Biochemist: The target is the Gag-like protein of Diatraea saccharalis.

Target sequence: MDTSEDVIKKTEEILKPNNGDLKIDRVRKIKDQKIIIGCSNKEELEKVEERLRKSRNIRIEAVKNKDPLILIKDVKYKMTDDELMEALIKQNSELFQQENKKEDVKIKYRRRAKHPERCHLIVQVKPNTWNRTTTRGRIYIGMERLKVEDQSPLIQCTRCLQFGHGRKFCTESADRCSHCGGLHIRADCPDKGEPPRCCNCAHAELEDIEHNAFSRECKIRDKWDYLARSTTAYT

Starting minibinder: QRQFFFLFIADPDSDDEDEFELLRALPYFLLGGDYDDFERYVSRYFRRASRDARRDSAAYRRRRRRFRELRRDLREFFEEILREQ

Folding the sequences together gives this model.
């Protein structure tokens, strides 16, 4: 109500003497005495941040851009994370500089590969490492030379089918059918014989909705992927 | 690829330090990314409420409601950005 409006007013008062060169793209109220602002580049946000830090009448927290992800394909599933980390760093030292020590390279999870004895490895790396690995497109592990690709940071919930969170942290109470968008698991879908209906695209009132909610061709998926990458540090 | 940069601004007298710290994790939660950071902040947020009182306490229920409301507000914010694209 008025408390977040008070934060807006306080922010305006602090910025007012020097607001002639500020470029703030968006301001939105967050419940309970908070607002969020967005800027198009780091320099513009830093100007706002610097001016606001001079005041004791507000608190600020800048959102850190996350480190990018790479996908290493068809790693032997039996290799442990420790063995993989050692191989990545020792066998690819030119890609992993000294600032990319053990704590800077993080194996996040494994994804099923077509071959049952293999998996795909998702690794979080620093921006320069992301650029070097994706540019070369190959990484050496043991006696193998494996394909490396960029990995989208986007996550889709398997319960509510929305983007931006996983099932573990979903706040919805019921499963949504990936085929029709109804509140039932797919196995119980009464509309299996009908064309699929993407609940995300239907909610956004788009024309092309006849696809499974997990489809790689989903336009809503593309938009969320774009947004997720917009807060990932690739440089 | 256009980059976006965000800053949260709050009243200094806001009394829930855990909620303010949770703001570090919510962009990762909403935009994908590092679950380790998200798990740490969210677990702390709910664990302190649970530890101070039983899981059905007013404090715990209030934090659950505030978490849902914060997620909704931030999701709406990002959805507006997407509509402009």
């Amino acid at each position: 109500m008025d408390t977040s409006e008070d934060v807006i007013k306080k922010t305006e008062e602090i910025l007012k003497p020097n607001n002639g060169d500020l470029k703030i793209d968006r301001v939105r109220k967050i419940k309970d005495q908070k607002i969020i602002i967005g800027c198009s580049n780091k320099e513009e946000l830093e100007k706002v941040e610097e001016r606001l830090r001079k005041s004791r009448n507000i608190r600020i927290e800048a959102v850190k851009n996350k480190d990018p992800l790479i996908l290493i394909k068809d790693v032997k599933y039996k290799m442990t994370d420790d063995e993989l980390m050692e191989a990545l760093i020792k066998q690819n030292s030119e890609l992993f500089q000294q600032e990319n020590k053990k704590e800077d390279v993080k194996i996040k999870y494994r994804r099923r590969a077509k071959h049952p004895e293999r998996c795909h490895l998702i690794v979080q790396v620093k921006p320069n490492t992301w650029n070097r690995t994706t540019t070369r497109g190959r990484i050496y592990i043991g006696m193998e030379r494996l394909k490396v690709e960029d990995q989208s940071p986007l996550i889709q919930c398997t319960r509510c089918l929305q983007f931006g969170h996983g099932r573990k942290f979903c706040t919805e109470s019921a499963d949504r059918c990936s085929h029709c968008g109804g509140l039932h698991i797919r196995a119980d879908c009464p509309d299996k014989g009908e064309p699929p209906r993407c609940c995300n695209c239907a909610h956004a009132e788009l024309e092309d909705i006849e696809h499974n909610a997990f489809s790689r061709e989903c336009k809503i998926r593309d938009k969320w992927d774009y947004l997720a990458r917009s807060t990932t540090a690739y440089t | 690829q256009r980059q976006f940069f965000f800053l949260f601004i709050a009243d200094p007298d806001s009394d829930d330090e855990d909620e303010f710290e949770l703001l570090r994790a919510l962009p990762y939660f909403l935009l994908g990314g590092d679950y380790d950071d998200f798990e740490r902040y969210v677990s702390r947020y709910f664990r302190r409420a649970s530890r101070d009182a039983r899981r059905d306490s007013a404090a715990y229920r209030r934090r659950r409601r505030r978490f849902r409301e914060l997620r909704r507000d931030l999701r709406e914010f990002f959805e507006e950005i997407l509509r402009e694209q």

All structures and outcomes here are computed predictions, with no experimental measurement behind them.

What does p.Asp73Arg + p.Phe77Asp do to the binder?

Structural biologist: It is predicted to bind far more weakly. In the binder's third helix, Phe77 lies against target Arg26, Arg28 and Ile36, whereas aspartate reaches only Ile30. Arg73 touches target Lys31 but loses Asp73's hydrogen bond to that backbone. Losing aromatic packing or adding positive charge beside a basic patch could each be costly.

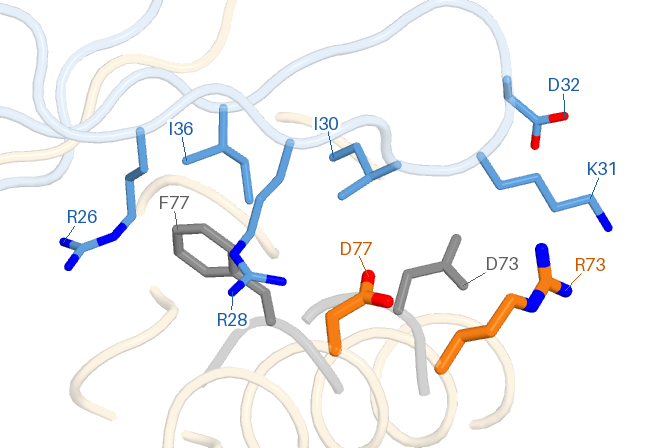
Binder p.Asp73Arg + p.Phe77Asp near target Arg26, Arg28 and Lys31, with old side chains gray, new ones orange and target residues blue. In every panel, a dashed line is a polar contact in that particular model; a bond that most other predictions lack is treated as absent in the text.

Biochemist: And p.Gly33Tyr + p.Leu82Phe?

Structural biologist: Predicted affinity is lower. Tyr33, in a binder loop, gains contacts with target Lys66, Pro153 and Thr231, while Phe82, in the third helix, trades target Trp224 for Tyr226. The binder's first strand loses some packing, so the added bulk may disturb the fit.

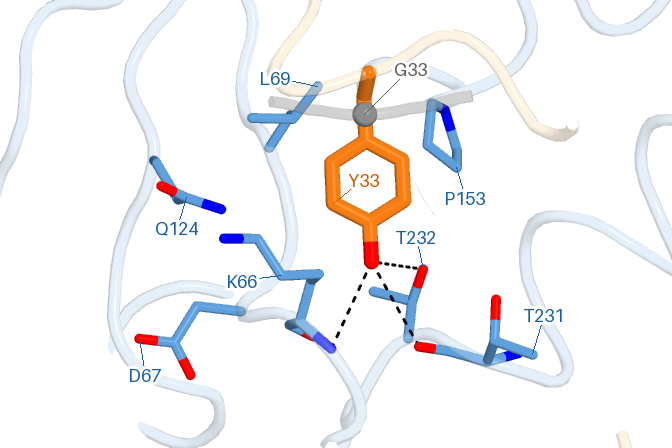
Binder p.Gly33Tyr with target Lys66, Pro153 and Thr231.

Biochemist: What about p.Ile9Asp, in that strand?

Structural biologist: The modelled interaction gets weaker. Ile9 nestles among target Val7, Ile35, Ile37, Leu52, Ile58 and Ile60. Aspartate abandons them and pairs with target Lys34, a salt bridge that apparently cannot replace hydrophobic burial.

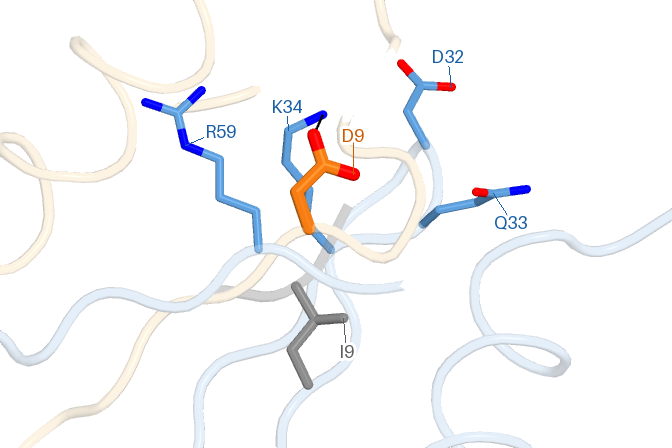
Binder p.Ile9Asp near target Lys34 and Arg59, with the old binder laid onto the new pose.

Biochemist: How does p.Arg2Tyr fare?

Structural biologist: This mutant is predicted to bind worse. Arg2, in the binder's opening loop, only brushes the target. Tyrosine rests against target Ser40 and Tyr226, while binder Phe5 loses Ser40. The ring may simply displace an existing contact.

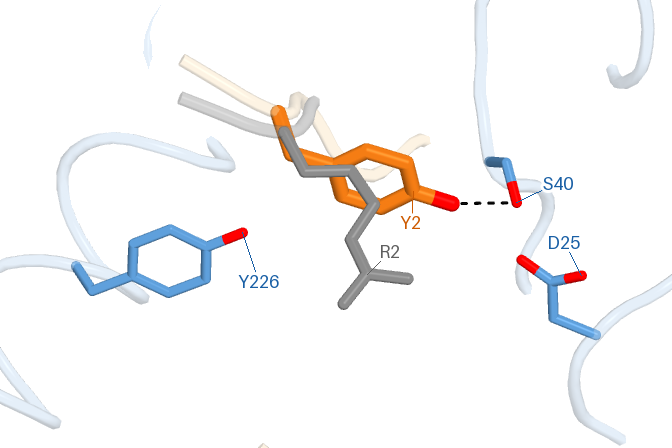
Binder p.Arg2Tyr with target Ser40 and Tyr226.

Biochemist: Suppose the strand carries p.Leu7Phe + p.Ile9Gln.

Structural biologist: That is predicted to be strongly deleterious. Phe7 gives up Leu7's backbone bond to target Ile37 and its packing there, bonding to Glu61 and touching Ile35 instead. Gln9 hardly engages the hydrophobic cluster. Both aliphatic anchors are gone, so their shares of the loss are unclear.

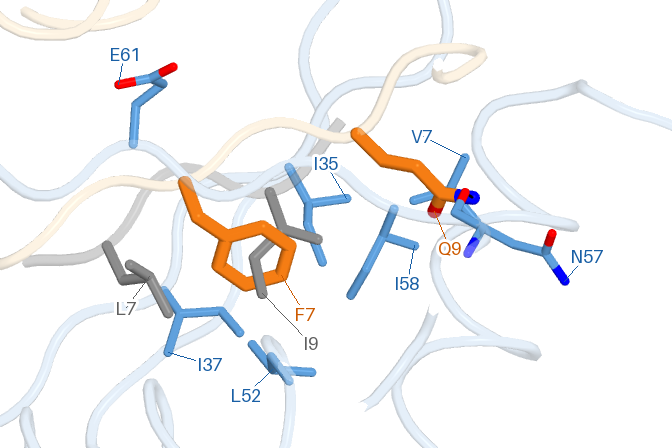
Binder p.Leu7Phe + p.Ile9Gln with target Ile35, Ile37 and Glu61.

Biochemist: What happens with p.Leu30Met?

Structural biologist: It is predicted to bind more tightly and becomes the running best. In the binder's first helix, leucine grazes target Phe163, Gly164 and Trp224, and methionine just the latter two. These faint contacts don't explain the gain.

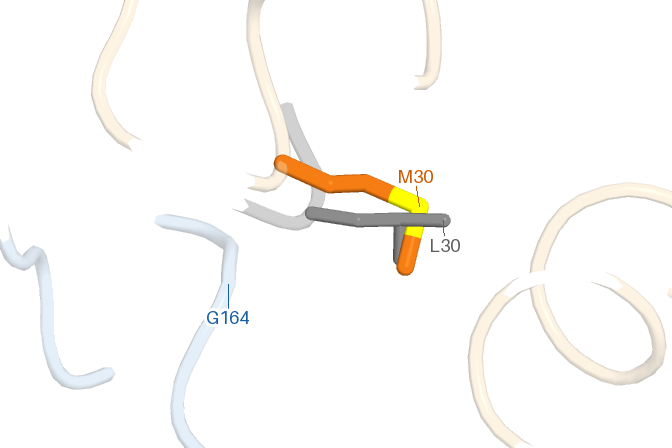
Binder p.Leu30Met beside target Gly164.

Biochemist: And adding p.Phe67Lys + p.Glu76Trp to that?

Structural biologist: Predicted affinity is much lower. Both sit in the third helix. Tryptophan forfeits Glu76's salt bridge with target Arg28. Position 67 has no lasting target contact either way, though lysine there might unsettle the binder's own fold.

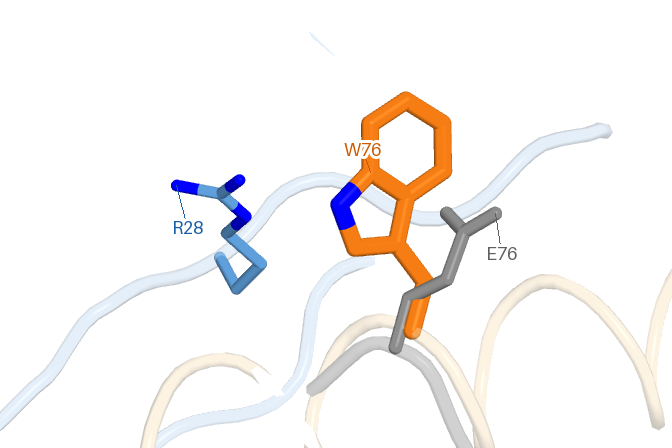
Binder p.Glu76Trp beside target Arg28.

Biochemist: How about p.Ile9Glu + p.Phe38His?

Structural biologist: The mutant is predicted to bind more weakly, and the pose shifts. Glu9 reaches target Val7 and forms a salt bridge with Lys10, but leaves the hydrophobic cluster. In the second helix, His38 loses Phe38's contact with target Phe169. Either loss of nonpolar packing could contribute.

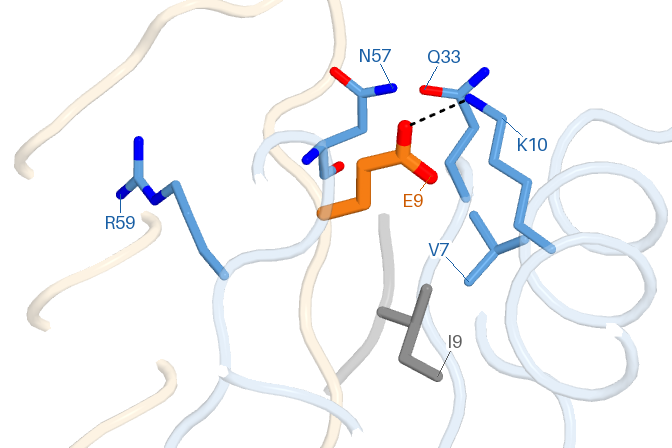
Binder p.Ile9Glu near target Val7 and Lys10, with the old binder laid onto the new pose.

Biochemist: What does p.Phe5Leu do?

Structural biologist: It weakens the modelled interaction. Leucine keeps the strand's backbone bond to target Cys39 and its contacts with Asn41, Lys42 and Leu45, but misses Ser40 and Asn65. The broader ring probably covers this surface better.

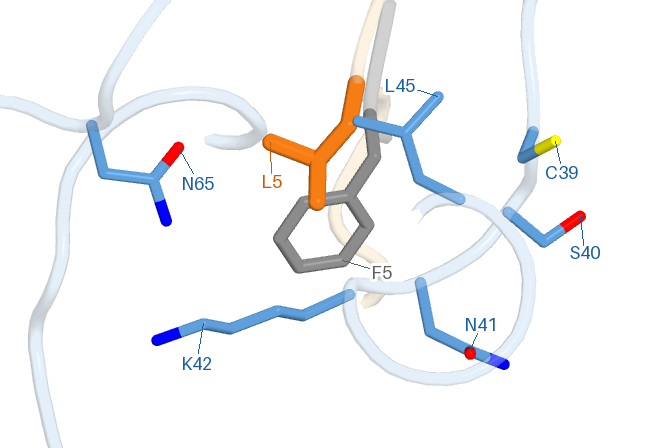
Binder p.Phe5Leu with target Cys39, Ser40, Leu45 and Asn65.

Biochemist: And next door, p.Phe6Pro?

Structural biologist: The substitution is predicted to be deleterious. Proline still touches target Ile36 and Val63 but loses Gly38, Thr231 and the backbone bond to Val63. Having no amide hydrogen, it is likely a poor partner for strand pairing.

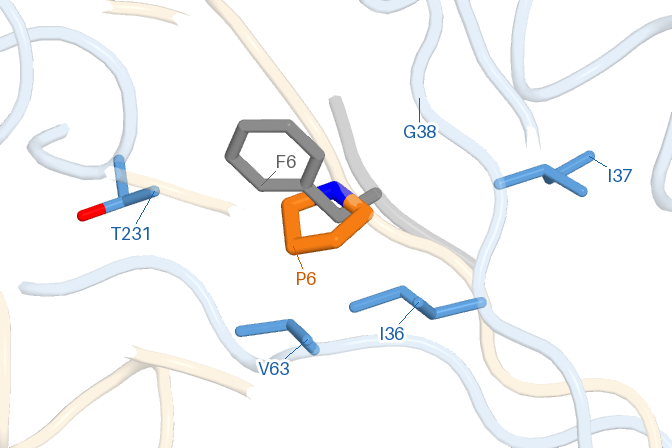
Binder p.Phe6Pro with target Ile36, Gly38, Val63 and Thr231.

Biochemist: What comes of p.Phe8Met + p.Ile81Val?

Structural biologist: The pair is predicted to bind better, so both join p.Leu30Met in the running best. In the strand, Met8 retains target Ile36 and the backbone bond to Glu61, but drops Val63. In the third helix, Val81 only skims target Arg26, against which isoleucine rested. These reduced contacts don't account for the improvement, and neither substitution can be credited alone.

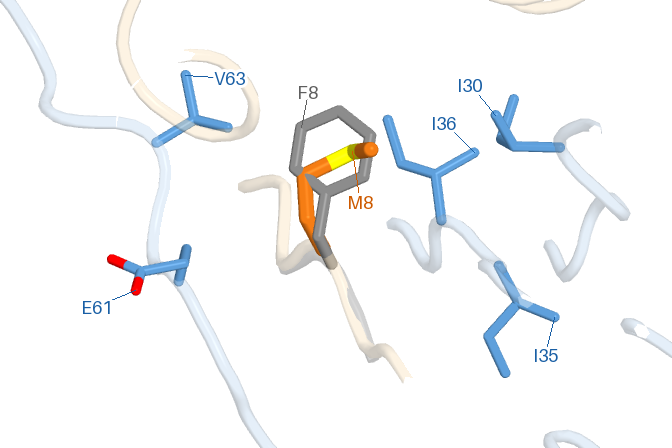
Binder p.Phe8Met with target Ile36, Glu61 and Val63.

Biochemist: On that background, p.Phe5Leu + p.Phe29Tyr?

Structural biologist: The modelled interaction gets much weaker. Leu5 again misses target Ser40 and Asn65. Tyr29, in the first helix, gains target His165, Phe169 and a hydrogen bond to the Gly166 backbone, where phenylalanine only brushed Gly164. Those gains don't rescue the mutant, and Leu5's earlier result makes it a suspect.

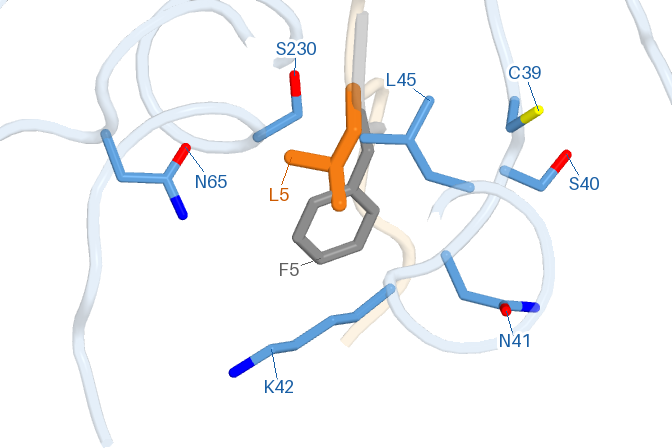
Binder p.Phe5Leu with target Ser40, Lys42, Leu45 and Asn65.

Biochemist: What about p.Gln1Gly + p.Leu26Met?

Structural biologist: It is predicted to bind far worse. Glycine removes the terminal glutamine's light touch on target Tyr226 and Arg229, and position 26, in the first helix, makes no persistent contact before or after. Binder Phe5 loses some packing, but the contacts leave so large a drop unexplained.

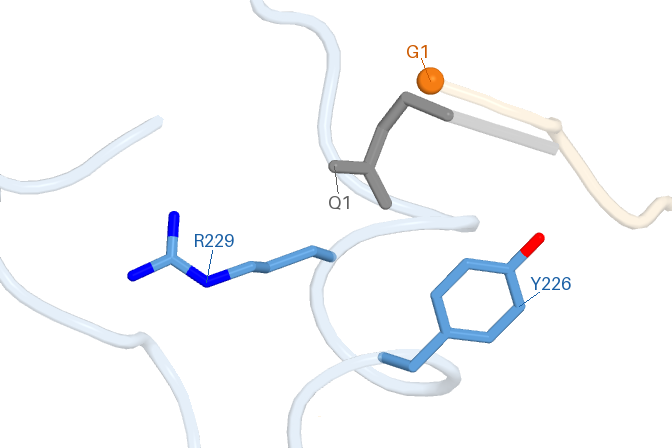
Binder p.Gln1Gly near target Tyr226 and Arg229.

Biochemist: And p.Ala10Leu, at the strand's end?

Structural biologist: Predicted affinity falls sharply. Ala10 makes a backbone bond with target Arg59, which leucine loses while merely grazing Val7, Gln33 and Ile58. A larger side chain may prevent the backbones from meeting.

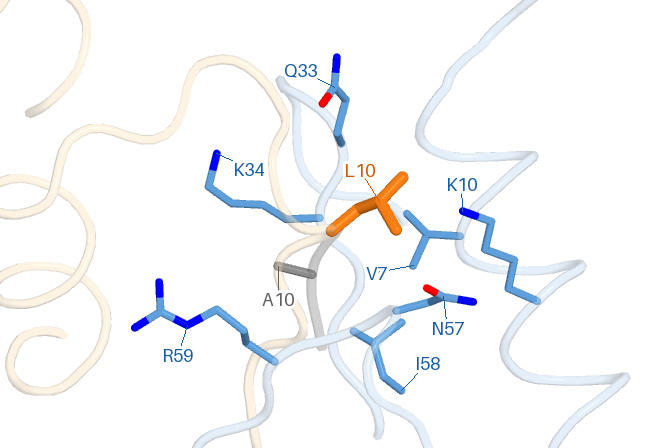
Binder p.Ala10Leu with target Val7, Gln33, Ile58 and Arg59.

Biochemist: How does p.Met8Leu compare?

Structural biologist: Leucine is predicted to bind more weakly. It keeps both the packing on target Ile36 and the backbone bond to Glu61, so the local contacts offer no explanation. Methionine's flexible, unbranched chain may fit more easily.

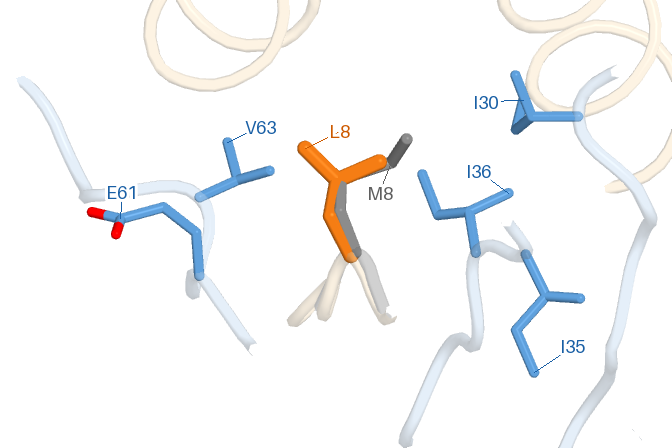
Binder p.Met8Leu with target Ile36 and Glu61.

Biochemist: What does p.Leu7Tyr give?

Structural biologist: A much weaker modelled interaction. Tyrosine keeps the backbone bond to target Ile37 and gains Leu45 and a hydrogen bond to Glu49, but stops packing against Ile37. Binder Gln3 and Phe4 also lose hydrogen bonds. Together with the Phe7 mutant, this suggests that a ring fits poorly here.

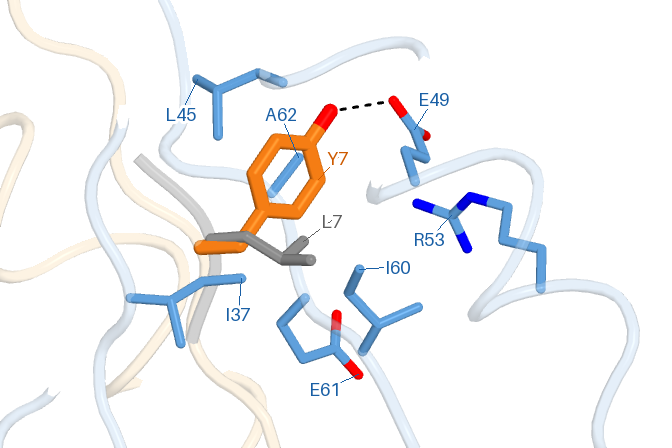
Binder p.Leu7Tyr with target Ile37, Leu45 and Glu49.

Biochemist: And p.Phe5Leu + p.Asp73Glu?

Structural biologist: This mutant is predicted to bind much worse. Leu5 holds only its backbone bond to target Cys39. Glu73 keeps target Ile30 and gains a salt bridge with Arg28, but loses the bond to the Lys31 backbone. Leu5's lost packing probably contributes, while the effect of Glu73 alone is unknown.

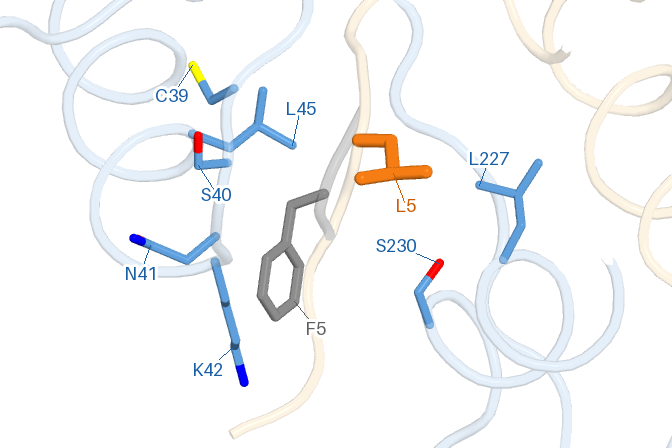
Binder p.Phe5Leu with target Cys39, Ser40, Lys42 and Leu45.

Biochemist: Which design comes out best overall?

Structural biologist: The one carrying p.Phe8Met + p.Leu30Met + p.Ile81Val. It is predicted to bind far better than the start, with a confidently modelled interface.

Final sequence: QRQFFFLMIADPDSDDEDEFELLRALPYFMLGGDYDDFERYVSRYFRRASRDARRDSAAYRRRRRRFRELRRDLREFFEEVLREQ

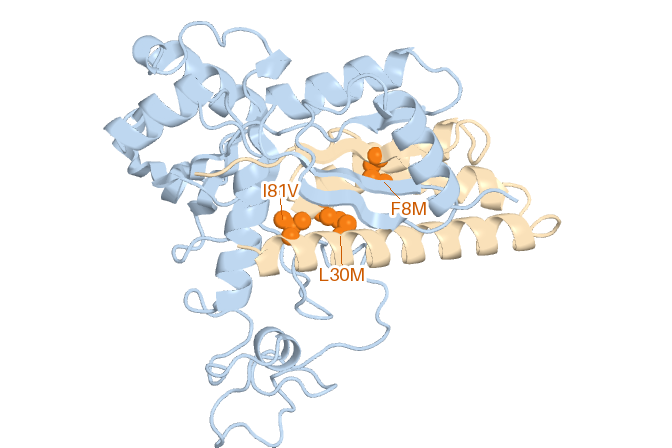
The final complex, with the target pale blue, the binder pale orange and side chains that differ from the start as orange spheres.

Biochemist: So what does this target want from a binder?

Structural biologist: The predictions favor a strand, binder residues 5 to 10, whose backbone pairs with target Ile35 to Cys39 on one side and Arg59 to Val63 on the other. Along it they favor phenylalanine at 5 and 6, aliphatic Leu7 and Ile9 against the target's hydrophobic cluster, methionine over leucine at 8, and small Ala10.

Beyond the strand, Met30 is favored for unclear reasons. The best model also sets binder Phe77 and acidic Asp73 and Glu76 against the target's basic stretch from Arg26 to Lys31, Phe38 against target Phe169, and Leu82 against target Trp224 and Leu227, though these were only changed in pairs.

The predictions argue against proline in the strand, charged or polar residues at 9, rings at 7 and bulk at 10. A new salt bridge or hydrogen bond is not expected to repay the loss of the strand's nonpolar packing or backbone pairing.